User: The target is a Rap1a/Tai family immunity protein from Pelagibacterium sp., possibly a single domain of it, and the binder is a 77-residue minibinder.

Target sequence: MDGNELHQECESYSPACWGFVAGVADALESIAGSAIPHTCRPLEVELRQVVDLAKNTLAENPAQRHRAAFNILAEAFAETWPCR

Starting design: MKKKKKKKIKKELIEFFKFYIEGFLELLELISEQLEEIKKSGKFNKEAREILKELIKARENFIKRIEKLLKMMEKMI

Backbone model:
């Protein structure tokens, strides 16, 4: 799935958007100490907030939508909720 | 009707879980690509072993989450 496809799904808050975003976020949180970007979101962050971040990132960066949606989200999540 | 609403909810949950699985599987594909690049370079090293350990851990975590999702889906039937 590329950023164009995810952007379409997330504009309507479709089940596909909710599912893909949740799956990417959970995957990135399941790893630690790797060469792969990961995220450490606070426990208080709701899934709706994660979806809104993904939606806004895609909406605000049209030039990047041709990239794989996973990579776009991984970068946005790691920047917003860095691990320490 | 209540029956139609229940059927619509099931379809939306199935769609959610399908794309949840797709989103999670993207991580495993990325790790596999990194391992293939290391194999092509011919430089198997300590960093490659750590990436392999992360792949194994990610696969184990994925299996656990899928089992949980399947149990939740069984309760809806």
């Amino acid at each position: 799935m590329d950023g164009n496809e995810l952007h379409q799904e997330c504009e309507s808050y479709s089940p596909a958007c909710w599912g893909f975003v949740a799956g990417v976020a959970d995957a990135l949180e399941s790893i630690a100490g790797s060469a792969i970007p990961h995220t450490c979101r606070p426990l208080e962050v709701e899934l709706r907030q994660v979806v809104d971040l993904a939606k806004n990132t895609l909406a605000e960066n049209p030039a990047q939508r041709h990239r794989a949606a996973f990579n776009i989200l991984a970068e946005a999540f790691a920047e917003t909720w860095p691990c320490r | 009707m209540k029956k139609k609403k229940k059927k619509k909810i099931k379809k939306e949950l199935i769609e959610f879980f399908k794309f949840y699985i797709e989103g999670f599987l993207e991580l495993l594909e990325l790790i596999s690509e990194q391992l293939e690049e290391i194999k092509k370079s011919g430089k198997f090293n300590k960093e490659a072993r750590e990436i392999l350990k992360e792949l194994i851990k990610a696969r184990e975590n994925f299996i656990k989450r899928i089992e949980k999702l399947l149990k939740m889906m069984e309760k809806m039937i």

How does this design sit on the target?

Expert: The binder's first helix lies along the target helix running from P15 to I31. Binder F16, F19, Y20 and F24 cover a stretch rich in glycine and alanine, while L27, L30 and I31 gather around target I36. From the second helix, binder R65 forms a salt bridge with target D26. All structures and binding effects here are computed, not measured, and may be mistaken.

User: What does E26K do in the binder?

Expert: It is predicted to be tolerated. The glutamate touches target F20 and F70, and lysine keeps only F70. Reversing the charge matters little, suggesting that neither charge has an important partner here. The starting design remains the incumbent, the best so far.

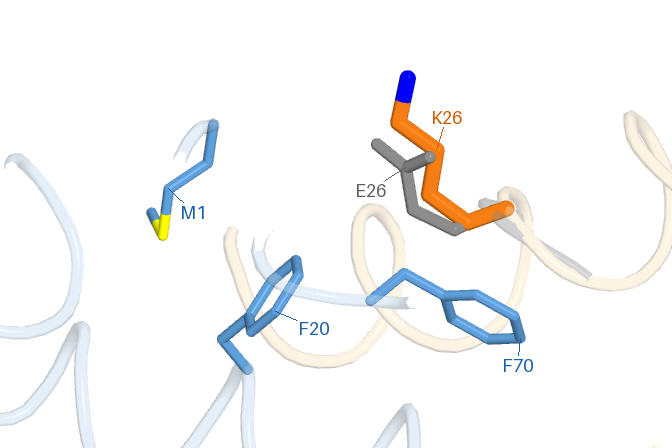
E26K near target M1, F20 and F70, with the old side chain gray, the new one orange and target residues blue. These views use one predicted model apiece and draw its polar contacts as dashes; the text follows the consensus of the predictions, so the two can differ.

User: And R65K?

Expert: Predicted affinity holds level. Lysine lies less closely against target D26 but preserves the salt bridge, so either positive side chain seems adequate. The incumbent stays.

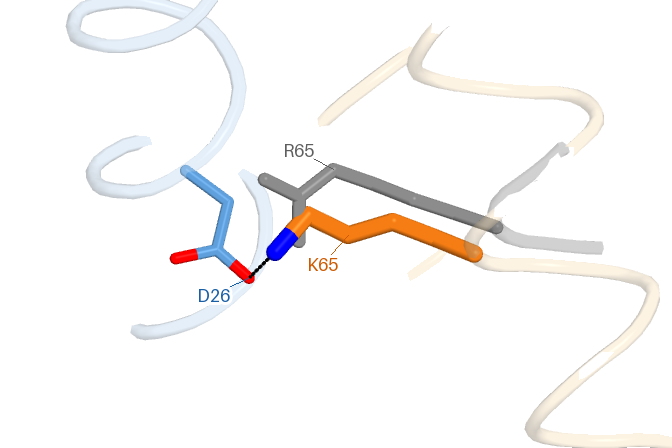
R65K beside target D26.

User: How does G23Q/F24R fare?

Expert: This candidate is inferior by the score. Binder G23 only grazes the target, whereas glutamine presses against target F20, G23 and V24, and binder E22 and E26 lose F20. Arginine keeps the phenylalanine's contacts with target D26 and A27. Crowding at 23 or charge at 24 could be responsible.

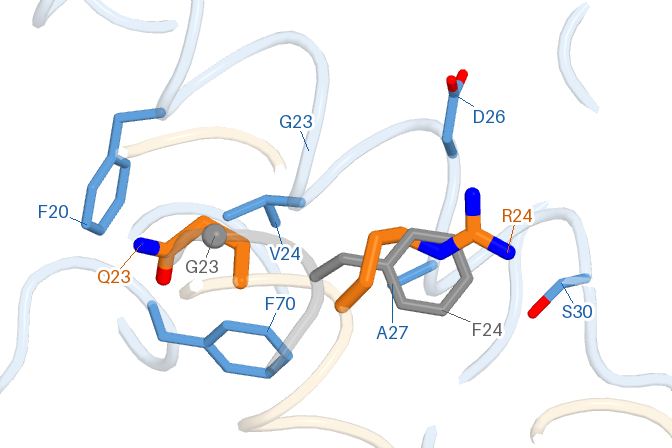
G23Q/F24R with target F20, G23, V24, D26 and A27.

User: What about Y20D?

Expert: Predicted affinity falls. The tyrosine spans target G19, A22, G23 and D26 and hydrogen-bonds to D26, while aspartate reaches only G19. Losing the ring's coverage and its hydrogen bond probably explains the drop.

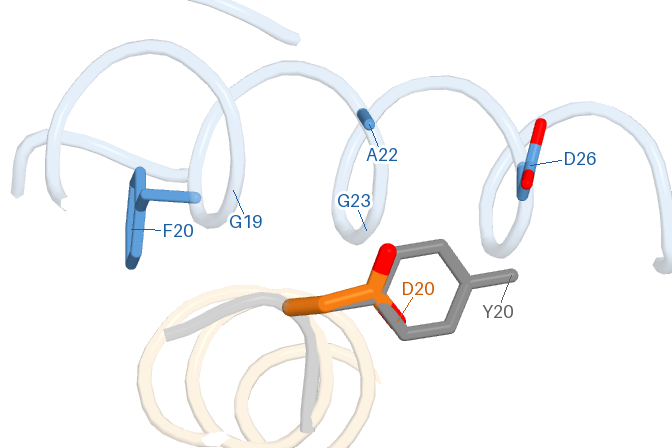
Y20D with target G19, A22, G23 and D26.

User: What happens with F19M/E54D?

Expert: The model finds it about as likely to bind, so it is not kept. Methionine, also hydrophobic, covers target M1, A16, G19 and F20 as phenylalanine does. At binder 54, contact with target S34 gives way to contact with I31 and hydrogen bonds to the backbone of A32 and G33, without net gain.

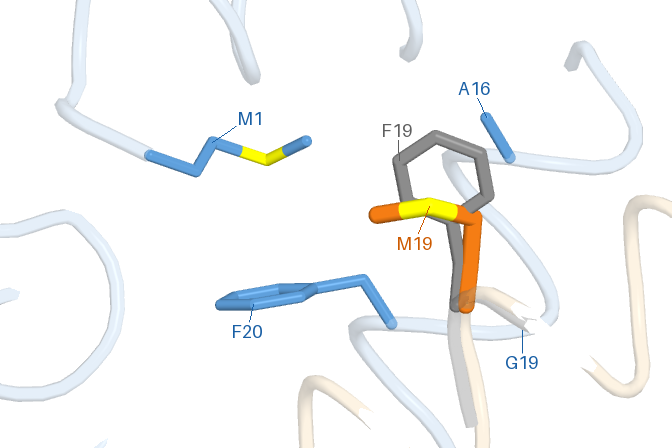
F19M with target M1, A16, G19 and F20.

User: And E12D?

Expert: The score is essentially unchanged, and the incumbent stands. Both acids touch target P15, so the extra length of glutamate appears unnecessary.

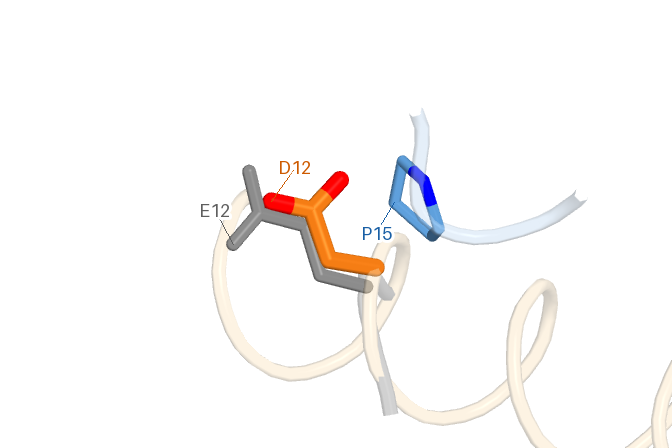
E12D beside target P15.

User: What comes of Y20I/I31L?

Expert: The pair is predicted to be damaging. Binder L31 meets target I36 just as isoleucine does. Binder I20 touches G19 and has a backbone hydrogen bond there, but gives up A22, G23 and D26. That loss resembles Y20D, making it the likelier cause.

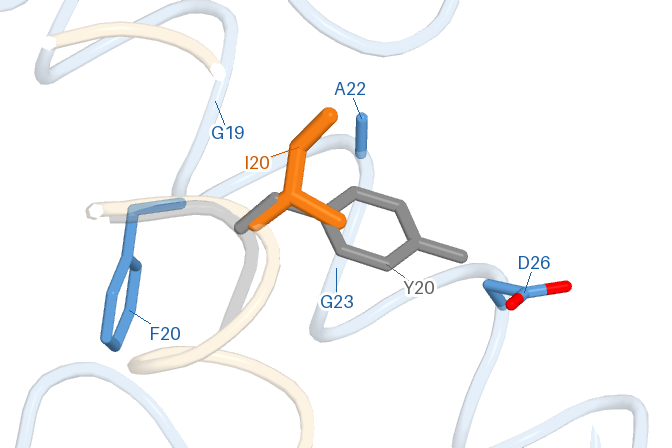
Y20I with target G19, A22, G23 and D26.

User: How about S32N/E54I?

Expert: Predicted affinity rises, and this becomes the incumbent. Binder 32 has no steady target contact before or after, and position 54 loses its contact with target S34. Binder F24 gains target G23. The contacts don't readily explain the improvement, and neither substitution can be credited alone.

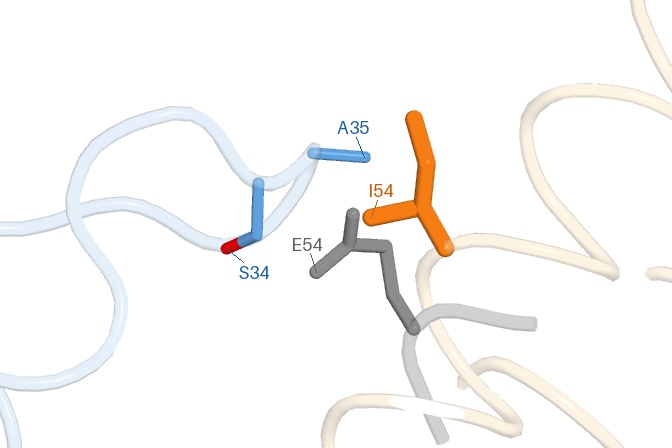
E54I near target S34 and A35, with the old binder laid onto the new pose.

User: What does R65K do on this background?

Expert: It is superior by the score and is carried forward. In this incumbent, the arginine has no salt bridge to target D26 and merely brushes S30, whereas lysine settles against S30. The same substitution is neutral in the starting design, so its value seems to depend on how the second helix sits.

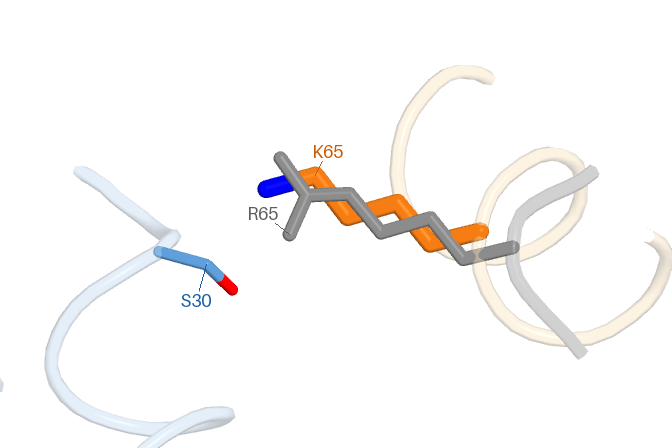
R65K beside target S30.

User: And F16L/F24M?

Expert: The model makes this less likely to bind. Binder F16 touches target W18, G19 and A22, but leucine retains only G19. Methionine preserves position 24's contacts with target G23, D26 and A27. Elsewhere, binder F62 loses target I31 and binder K65 loses S30.

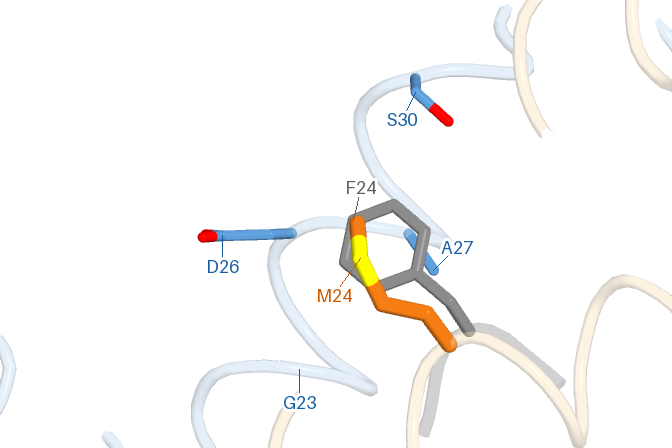
F24M with target G23, D26, A27 and S30.

User: What about F16L alone?

Expert: It too is inferior by the score, so F24M is not needed to explain the previous drop. Leucine again loses target W18 and A22, probably because it lacks the ring's reach. Other contacts rearrange, including a salt bridge from binder K65 to target D26, without making up the difference.

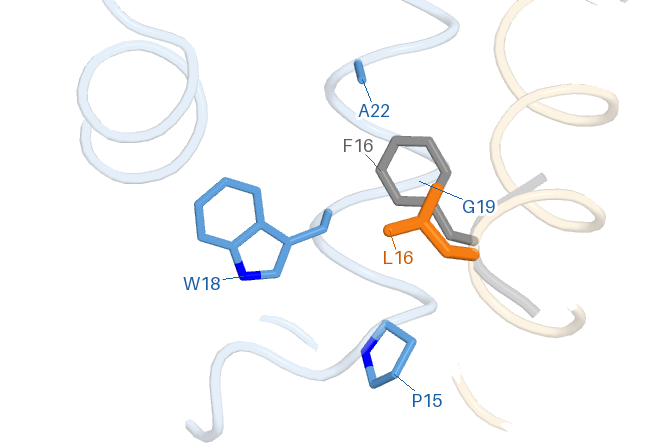
F16L with target P15, W18, G19 and A22.

User: How does F16W/Y20H do?

Expert: Predicted affinity falls sharply. Tryptophan keeps target W18 and G19 but loses A22. Histidine still hydrogen-bonds to target D26 and touches G19, A22 and G23, though it no longer rests against D26. These modest changes hardly account for so large a drop, and either substitution could contribute.

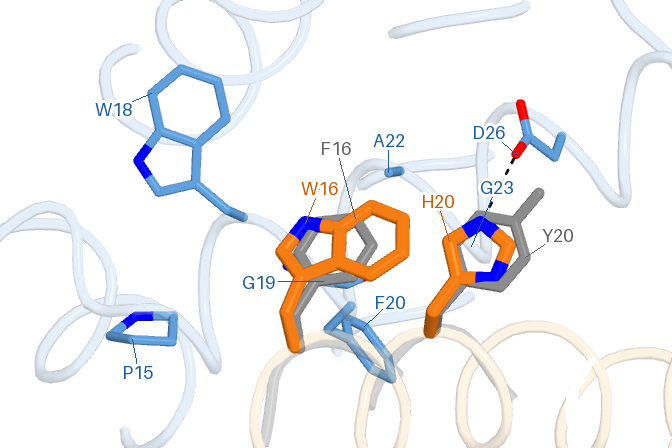
F16W/Y20H with target W18, G19, A22, G23 and D26.

User: What is the effect of F62Y?

Expert: It is predicted to be severely damaging. Binder F62, on the second helix, lies against target A27 and I31, while tyrosine makes no steady contact. Binder L27, L55 and K65 also lose contacts. Perhaps the added hydroxyl makes the side chain too long for this spot and disturbs the fit.

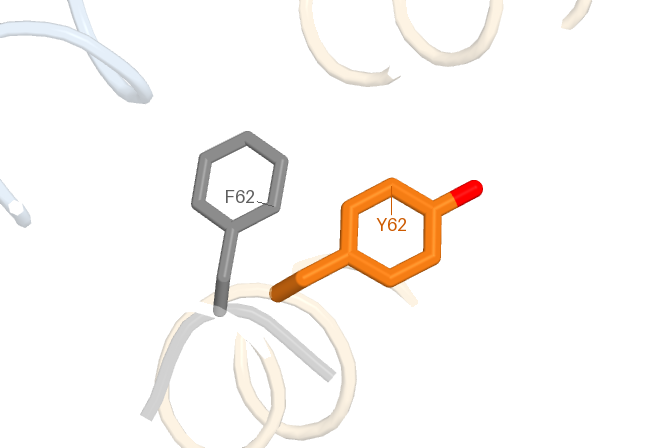
F62Y with the old binder laid onto the new pose and no target residue close enough to draw.

User: And Y20H/E26Y?

Expert: This candidate is far less likely to bind, by the model. Histidine keeps the tyrosine's partners, and binder Y26 retains target F20 and F70 while adding a hydrogen bond to the M1 backbone. Binder L27, L55 and K65, however, lose target L28, I36 and S30 respectively. Both candidates containing Y20H drop steeply, which casts suspicion on histidine there without isolating it.

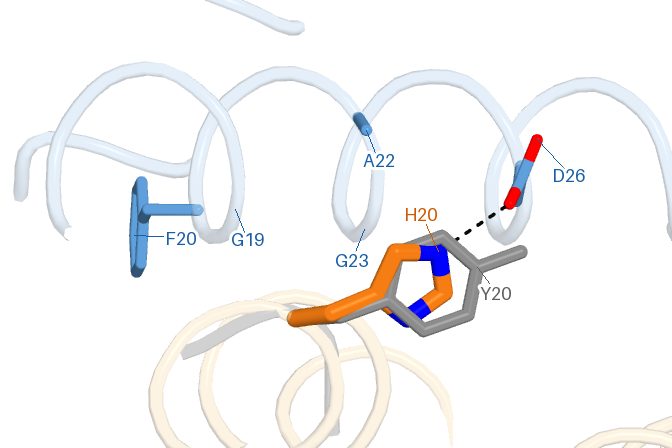
Y20H with target G19, A22, G23 and D26.

User: What does E12Q change?

Expert: It is predicted to be tolerated, leaving the incumbent in place. Glutamine touches target P15 as glutamate does, so the negative charge appears dispensable.

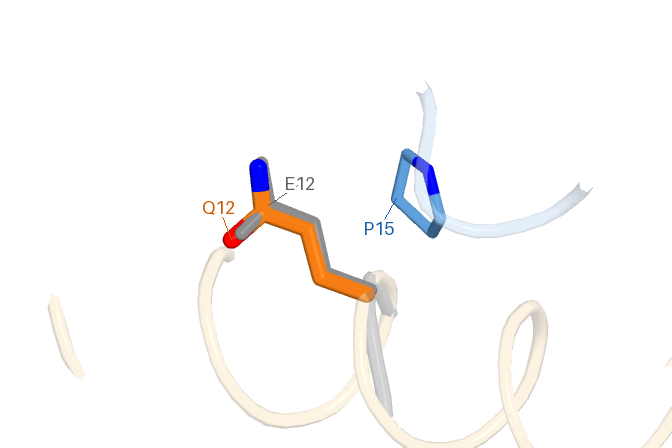
E12Q beside target P15.

User: How does E15I/F62H fare?

Expert: The pair is predicted to be advantageous and becomes the incumbent. Isoleucine keeps the glutamate's contacts with target P15 and A16, and its hydrocarbon may suit those nonpolar residues better. Histidine, shorter than tyrosine, holds on to target A27, though it loses the phenylalanine's contact with I31. Binder K65 gains a hydrogen bond to target S30. The credit cannot be divided between the substitutions.

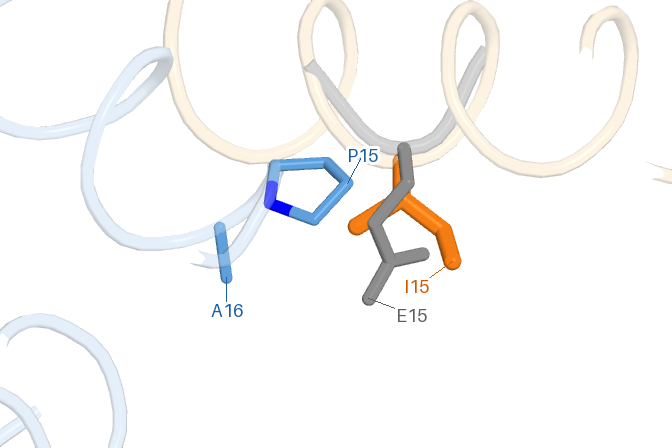
E15I with target P15 and A16.

User: What about F19L/L27E?

Expert: It is markedly inferior by the score. Leucine at 19 keeps the phenylalanine's partners. Glutamate at 27 still meets target A27, L28, I31 and F70 and adds a hydrogen bond to the L28 backbone, but it brings a charge into a hydrophobic pocket. The cost of stripping water from that charge is the likelier cause, though it is not isolated.

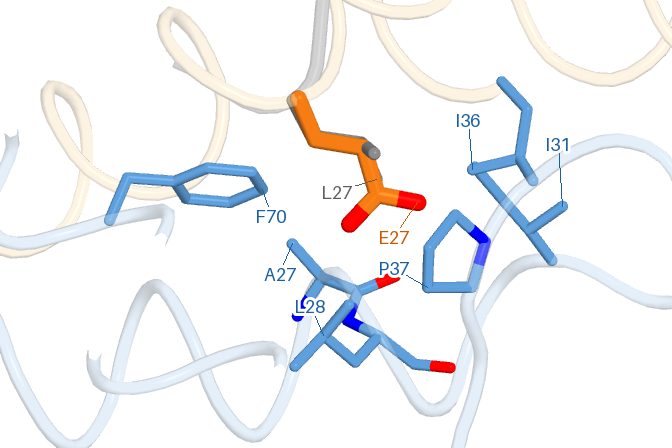
L27E with target A27, L28, I31, I36 and F70.

User: And E12D/G23V?

Expert: Predicted affinity falls steeply. Aspartate still touches target P15 and is tolerated alone in the starting design, which points toward G23V. Where glycine just skims the surface, valine pushes against target F20, G23, V24 and F70. Binder E22 loses F20, as it does with G23Q, and K65 loses its hydrogen bond to S30. A side chain here plausibly wedges the helices apart.

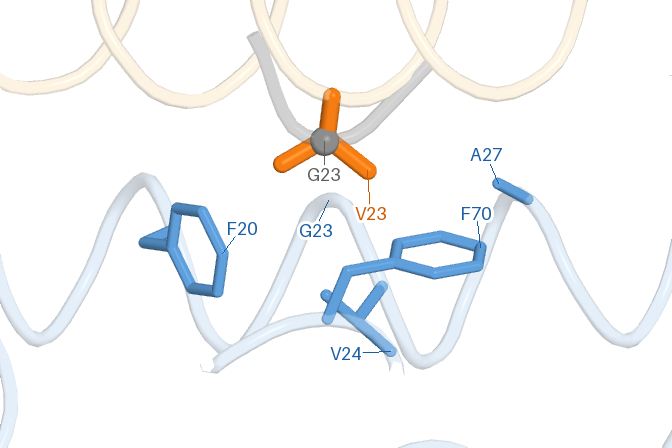
G23V with target F20, G23, V24, A27 and F70.

User: Which design is best overall?

Expert: The incumbent carrying E15I/S32N/E54I/F62H/R65K. It is far superior to the start by the score, and its interface is predicted with confidence.

Final design: MKKKKKKKIKKELIIFFKFYIEGFLELLELINEQLEEIKKSGKFNKEAREILKILIKARENHIKKIEKLLKMMEKMI

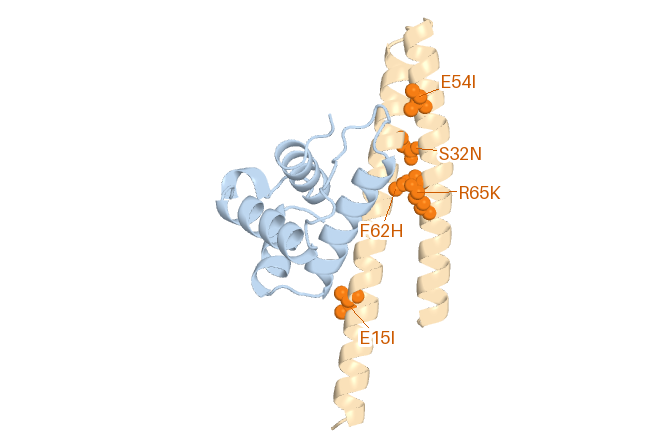
The whole final complex, with the target pale blue, the binder pale orange and side chains that differ from the start as orange spheres.

User: What does this target want from a binder?

Expert: The predictions favor a helix lying close along the target's glycine- and alanine-rich face. They favor phenylalanine at binder 16, reaching target W18 and G19, and tyrosine at 20, covering G19 through D26 and hydrogen-bonding to D26. Glycine at 23 appears to allow that close approach. Hydrophobic side chains fill out the interface: F19 against target F20, F24 against A27, L27 among L28, I31 and F70, and L30 and I31 around I36.

Toward the edges, the predictions favor lysine at binder 65 beside target S30, along with the pairs E15I/F62H and S32N/E54I. Position 12 accepts aspartate or glutamine, and 26 accepts either charge.

They argue against leucine at 16, aspartate at 20 and tyrosine at 62. With less certainty, because the evidence comes from paired substitutions, they also disfavor isoleucine or histidine at 20, added bulk at 23 and a buried charge at 27.